# Tuning a minibinder against a plant protein domain

The binder covers a mixed surface of strands, helices and loops, where aromatic and aliphatic side chains lie among lysines and arginines. This surface belongs to a gamma-butyrobetaine hydroxylase-like N-terminal domain-containing protein from land plants (Embryophyta).

Target sequence: MLKALAVAGGPLVRGLASSSSSSPICATKIVLRAIPPSTPNLKALEVEFNNGDRYIYSAEFLRVKSPAADSQRRSARGTIRAVAGRRHIAIISVEPTGNYAIRISFDDLHDTGIYTWSYLHSLGKNKFQLMREYLKTLKEQSLSRDLWALGCQVP

Starting binder, a helical design of 86 residues: NFSEKEINDLLQELFLKLFQLPISEDTLEKLEKEWKSMSKKERKETIKDLAEGKYTEIEVHEFLLIMSEKERKEFAKKYLKIIESQ

Every structure and outcome here is computed, and none is measured. Each trial changes the running best, initially the starting binder, and position numbers in changes always refer to the binder.

## Trial 1

The changes are Q to N at position 12 and S to N at position 24. In helix 1, Q12 rests against target Y55 and I56, hydrogen bonding to K127 and the I56 backbone. Loop residue S24 has no lasting contact. Is this variant expected to bind better or worse?

Prediction: Much better, and it becomes the running best. N12 keeps those contacts and adds a hydrogen bond to the target's R54 backbone, while N24 stays free. The shorter amide probably fits the strand more closely.

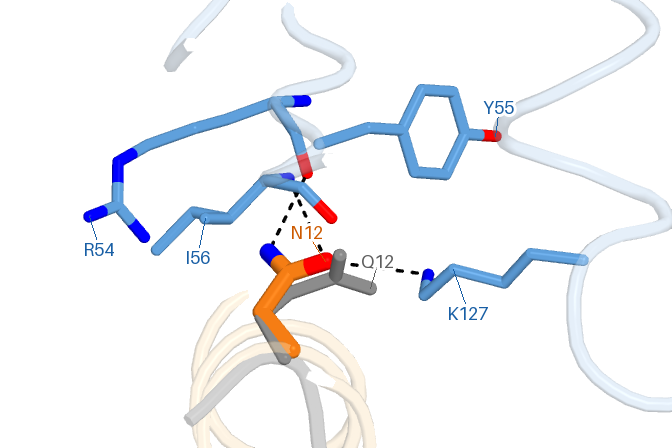
Q to N at position 12, with the old side chain gray, the new orange, and target R54, Y55, I56 and K127 blue. In every panel, a dashed line is a polar contact in that particular model; the discussion ignores those that don't recur across predictions.

## Trial 2

Helix 1 takes F to Y at position 15 and Q to N at position 20. F15 nestles among target F61, K127, F128 and M131; Q20 grazes target I35, P36 and R87. In which direction does binding move?

Prediction: Downward. Y15 loses target M131, and binder L16 loses target A44 and S58, while N20 remains marginal. The added hydroxyl may sit awkwardly in this largely nonpolar site.

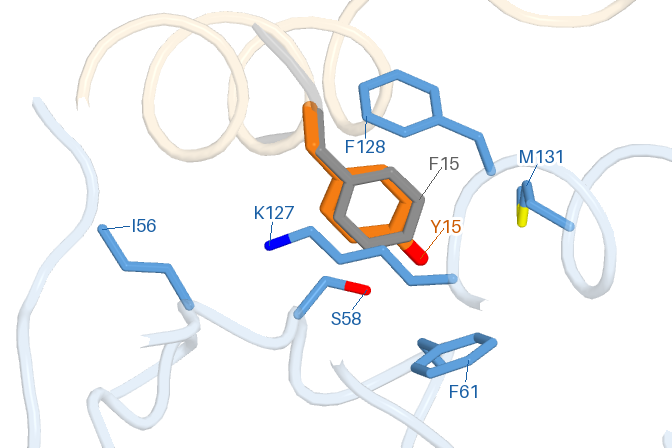
F to Y at position 15, with target F61, K127, F128 and M131.

## Trial 3

This trial pairs D to N at position 9 with N to A at position 12. D9, in helix 1, forms a salt bridge with target R54, and N12 bonds to the target's strand backbone and K127. Would it bind better or worse than the running best?

Prediction: Far worse. N9 still hydrogen bonds to target R54 but lacks the charge, and A12 touches only target I56. Either loss of polar contact could account for the drop.

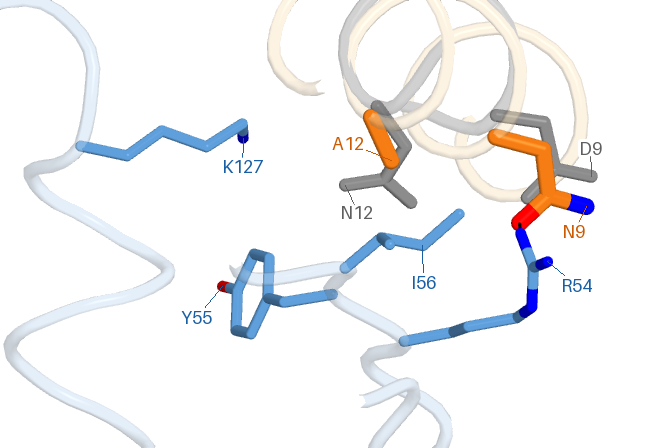
D to N at position 9 and N to A at position 12, with target R54, Y55, I56 and K127.

## Trial 4

Next come D to P at position 9 and F to K at position 15, replacing the partner of target R54 and the ring beside target F61 and M131. What is the binding verdict?

Prediction: Strongly unfavorable. P9 makes no stable contact, K15 keeps only target K127 and F128, and binder N12 loses its bond to the target's I56 backbone. Proline may distort the helix, and lysine likely substitutes poorly for a nonpolar ring.

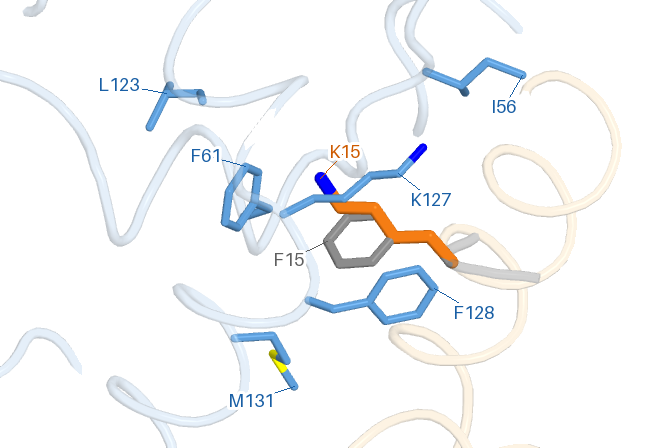
F to K at position 15, with target F61, K127, F128 and M131.

## Trial 5

The changes are F to W at position 15, beside target F61 and M131, and I to Q at position 66, where helix 4 leans on target R132. How would they affect the interaction?

Prediction: They likely leave it about the same, and are not kept. W15 loses target M131 but retains F61, reaches Y57 and S58, and bonds to the K127 backbone. Q66 only brushes target R132. Gains and losses may cancel.

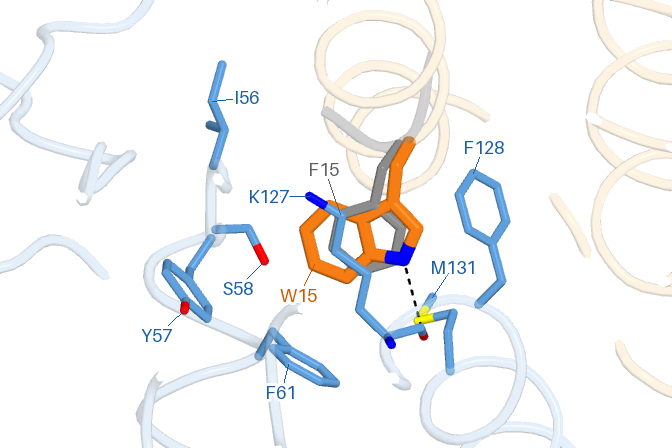
F to W at position 15, with target Y57, S58, F61, K127, F128 and M131.

## Trial 6

Here N to Q at position 12 accompanies K to E at position 78. N12 bonds to the backbone of target R54 and I56; K78, in helix 5, has no regular target partner. Is this a better candidate to order?

Prediction: No, modelled binding drops. Q12 loses the bond to target R54, and E78 remains unengaged. This mirrors trial 1 and supports asparagine at position 12, though neither trial isolates it.

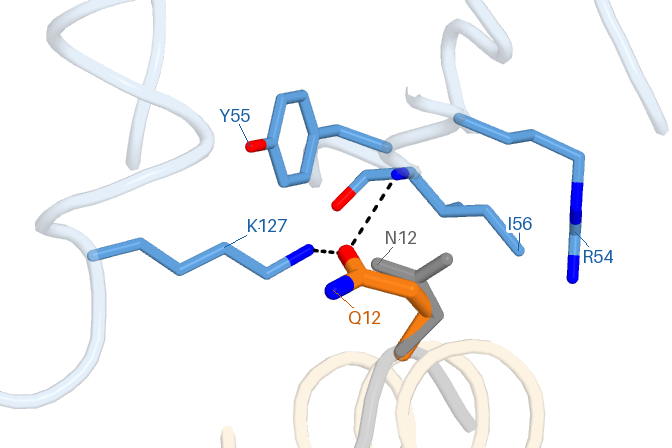
N to Q at position 12, with target R54, Y55, I56 and K127.

## Trial 7

This variant has E to T at position 13 and E to K at position 25. E13, in helix 1, skims target R33, R54 and I56. E25, in helix 2, pairs with target R132 and lies against L135, K136 and K139. Which way does binding shift?

Prediction: Sharply downward. T13 loses contact, while K25 gives up the salt bridge and meets target L138, K139 and the L143 backbone. A positive charge probably suits this basic patch poorly, although T13 may contribute.

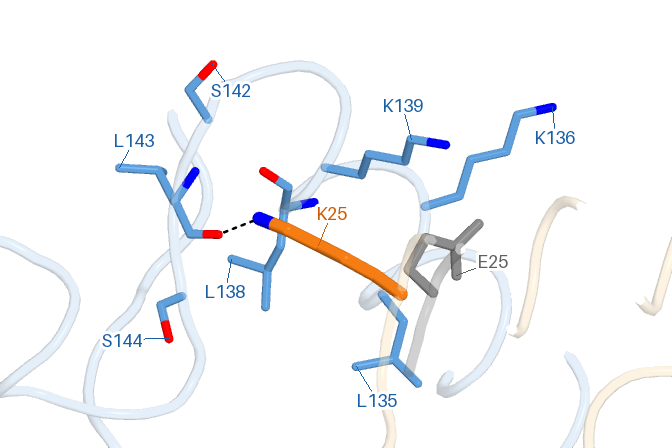
E to K at position 25, with target L135, K136, L138, K139 and L143.

## Trial 8

The changes are D to E at position 9, opposite target R54, and F to Q at position 15, amid target F61, K127, F128 and M131. Is binding better or worse?

Prediction: Worse than the running best. E9 preserves the salt bridge, whereas Q15 loses target F61 and M131. The missing ring is the likelier cause.

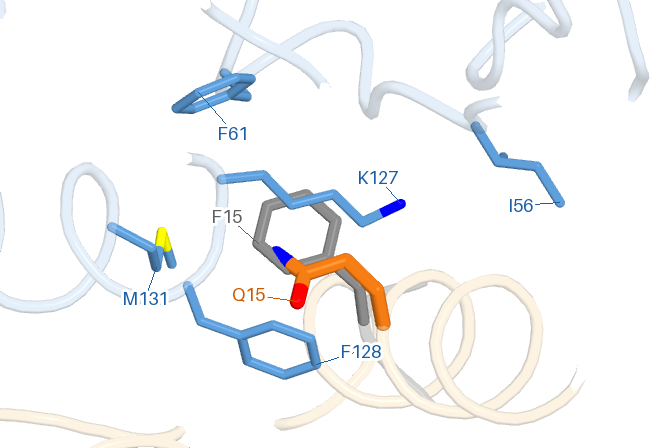
F to Q at position 15, with target F61, K127, F128 and M131.

## Trial 9

Helix 1 takes N to Y at position 12 and F to H at position 19. N12 bonds to the target strand; F19 covers target S58, E60, F61 and M131. What is the verdict?

Prediction: Unfavorable, with much weaker binding expected. Y12 makes none of asparagine's hydrogen bonds. H19 bonds to target S58 and E60 but leaves F61 and M131, and binder K5 approaches the like charge of target R54. Losing the strand bonds plausibly matters, as in trial 3.

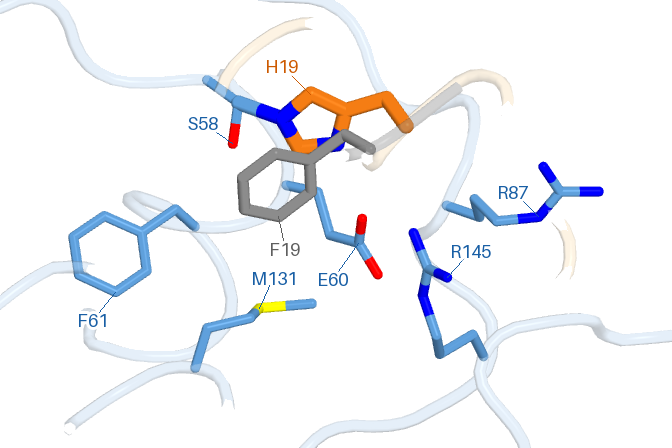
F to H at position 19, with target S58, E60, F61, R87 and M131.

## Trial 10

This trial combines D to T at position 9, the partner of target R54, with L to F at position 64, where helix 4 meets target F128. What happens to the interaction?

Prediction: It would weaken greatly. T9 hardly reaches target R54, while F64 still contacts target F128. The lost salt bridge is the simplest explanation, but the bulkier F64 cannot be ruled out.

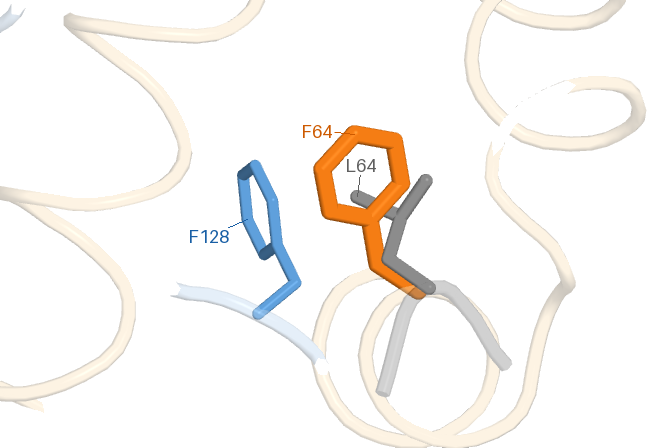
L to F at position 64, with target F128.

## Trial 11

Now F to Y at position 15 joins E to Q at position 32. F15 reaches target F61 and M131; E32, in helix 2, forms salt bridges with target R132 and K136. Should we expect better or worse binding?

Prediction: Worse. Y15 keeps only target K127 and F128, and Q32 just hydrogen bonds to target R132. Reduced packing and lost charge pairing may both count.

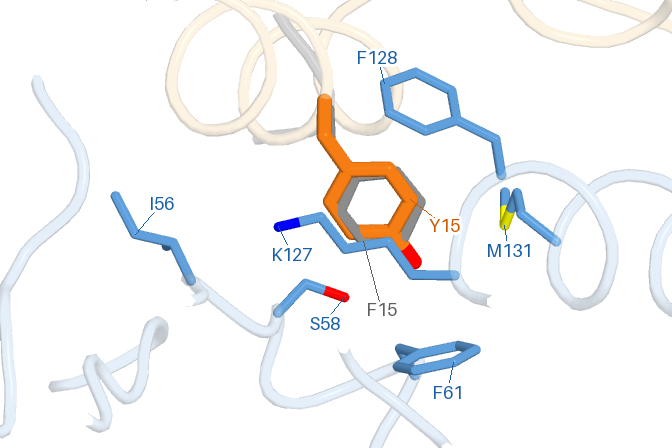
F to Y at position 15, with target F61, K127, F128 and M131.

## Trial 12

The changes are F to S at position 19 and S to T at position 68. F19 lies across target S58, E60, F61 and M131, its backbone bonding to R145. Loop residue S68 has no persistent contact. In which direction does binding move?

Prediction: Upward, making this the running best. S19 touches the target only lightly, T68 stays free, and the backbone of binder I23 regains a bond to target R145. The contacts do not readily explain the gain, since that bond also returns in trials 4, 6 and 9.

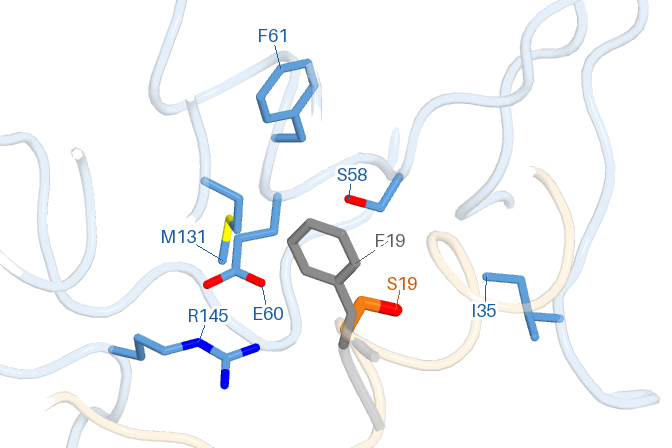
F to S at position 19, with target S58, E60, F61, M131 and R145.

## Trial 13

Next are L to I at position 18, in helix 1, and L to E at position 21, in the following loop. Both leucines bond to target R145 through their backbones. How does this compare with the running best?

Prediction: About the same, so neither change is kept. E21 retains its bond; I18 loses its own, but binder S19 gains one to target R145. Backbone contacts here may depend little on the side chains.

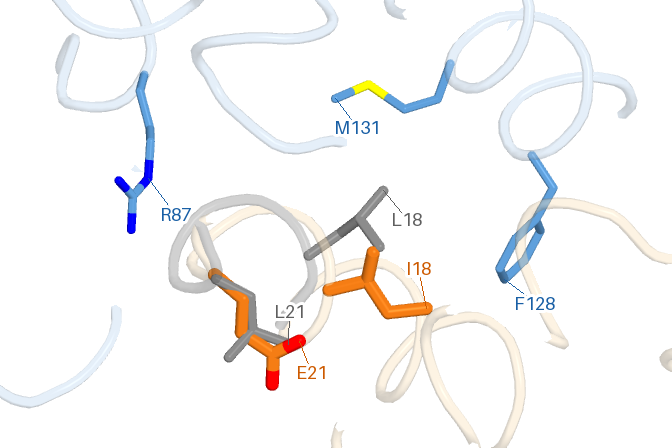
L to I at position 18 and L to E at position 21, with target R87, F128 and M131.

## Trial 14

This variant has L to V at position 16 and E to W at position 32. L16, in helix 1, contacts target I35, A44, I56 and S58; E32 pairs with target R132 and K136. What is the binding verdict?

Prediction: No real change, and the running best stands. V16 keeps only target A44 and I56, and W32 grazes target R132. The backbone of binder L65 gains a bond to target R132, but why the losses cost so little is unclear.

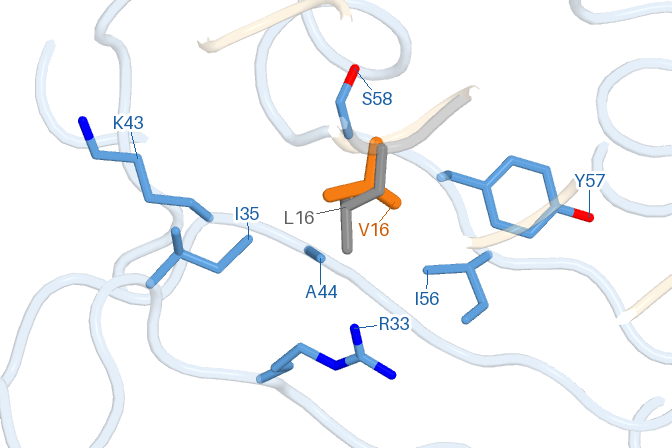
L to V at position 16, with target I35, A44, I56 and S58.

## Trial 15

The changes are L to A at position 18 and S to V at position 19. The L18 backbone bonds to target R145, while S19 skims the surface near target S58. How would the interaction respond?

Prediction: It likely holds level, and the changes are not kept. A18 loses contact, while V19 meets target M131 and bonds through its backbone to R145. Again this stretch seems able to exchange contacts at little cost.

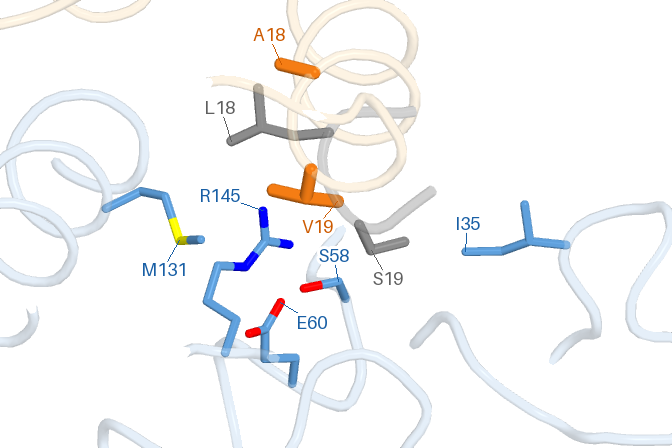
L to A at position 18 and S to V at position 19, with target S58, M131 and R145.

## Trial 16

Here F to Q at position 15 accompanies L to V at position 64. Both original residues touch target F128, and F15 also reaches target F61, K127 and M131. Is this variant a better or worse one to order?

Prediction: Much worse. Q15 loses target F61 and M131, while V64 stays on target F128. As in trial 8, a flexible polar chain seems unable to replace the ring.

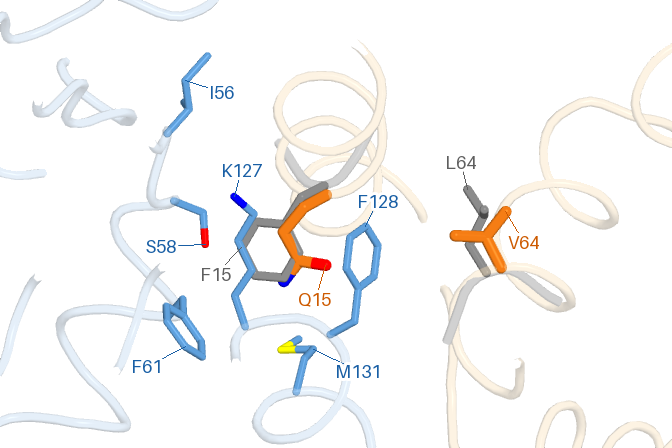
F to Q at position 15 and L to V at position 64, with target F61, K127, F128 and M131.

## Trial 17

The same neighbors of target F128 now take F to I at position 15 and L to V at position 64. Which way does binding go?

Prediction: Steeply downward. V64 keeps its contact, but I15 also misses target F61 and M131. Nonpolar character alone appears insufficient without a ring's reach, although V64 could contribute to both drops.

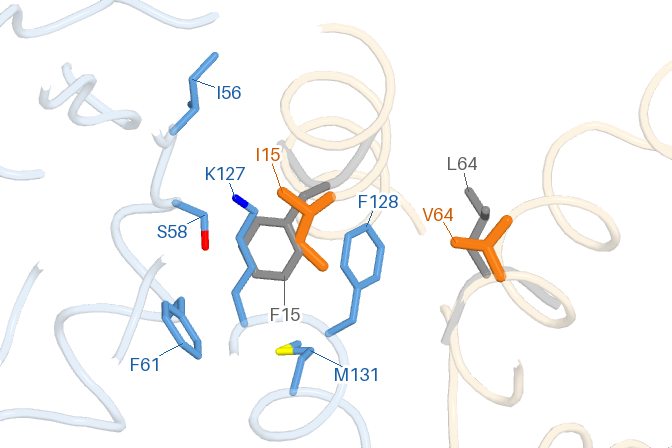
F to I at position 15 and L to V at position 64, with target F61, K127, F128 and M131.

## Trial 18

The changes are E to F at position 13 and L to R at position 64. In the running best, E13 forms a salt bridge with target R33, and L64 rests on target F128. Would binding be better or worse?

Prediction: Far worse. Neither new residue holds a contact, and binder E32 and L65 lose target K136 and R132, respectively. Removing an acid and adding a positive charge probably both disfavor this basic surface.

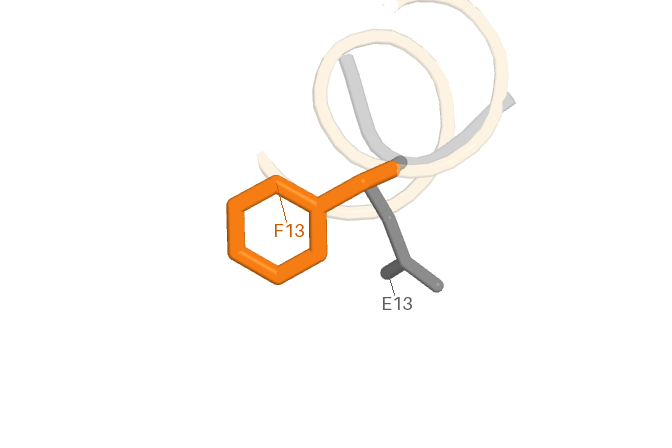
E to F at position 13, with the old binder laid onto the new pose and no target residue near enough to draw.

## What this target wants from a binder

The best design comes from trial 12 and is predicted to bind far better than the start. It carries N12 and N24 from trial 1, plus S19 and T68.

Final sequence: NFSEKEINDLLNELFLKLSQLPINEDTLEKLEKEWKSMSKKERKETIKDLAEGKYTEIEVHEFLLIMTEKERKEFAKKYLKIIESQ

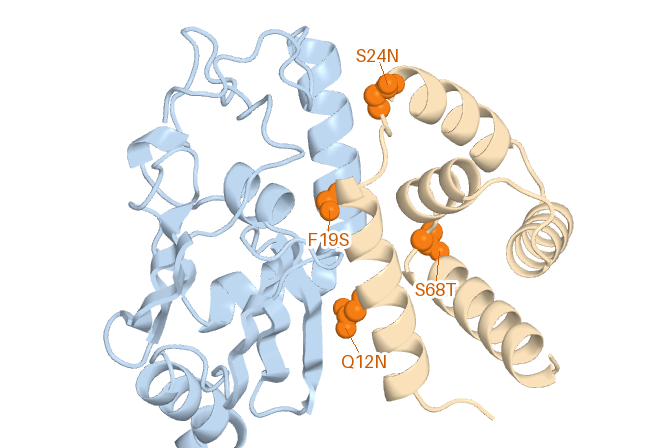
The final complex, with the target pale blue, the binder pale orange and side chains that differ from the start as orange spheres.

The predictions favor an interface built on binder helix 1: an acid at position 9 for target R54, asparagine at 12 for the target's strand backbone, and phenylalanine at 15 among target F61, K127, F128 and M131. Tryptophan appears tolerated at 15. Acids at 13 and 25 complement target R33 and R132, and leucine at 64 sits against target F128. Binder positions 16, 18, 19, 21 and 32 look more forgiving, and 19 needs no large ring.

The predictions disfavor removing the acid at 9, losing the hydrogen bonds at 12, placing tyrosine or the tested nonaromatic residues at 15, and adding positive charge at 25 or 64. Because every trial makes paired changes, these preferences for single positions remain inferences.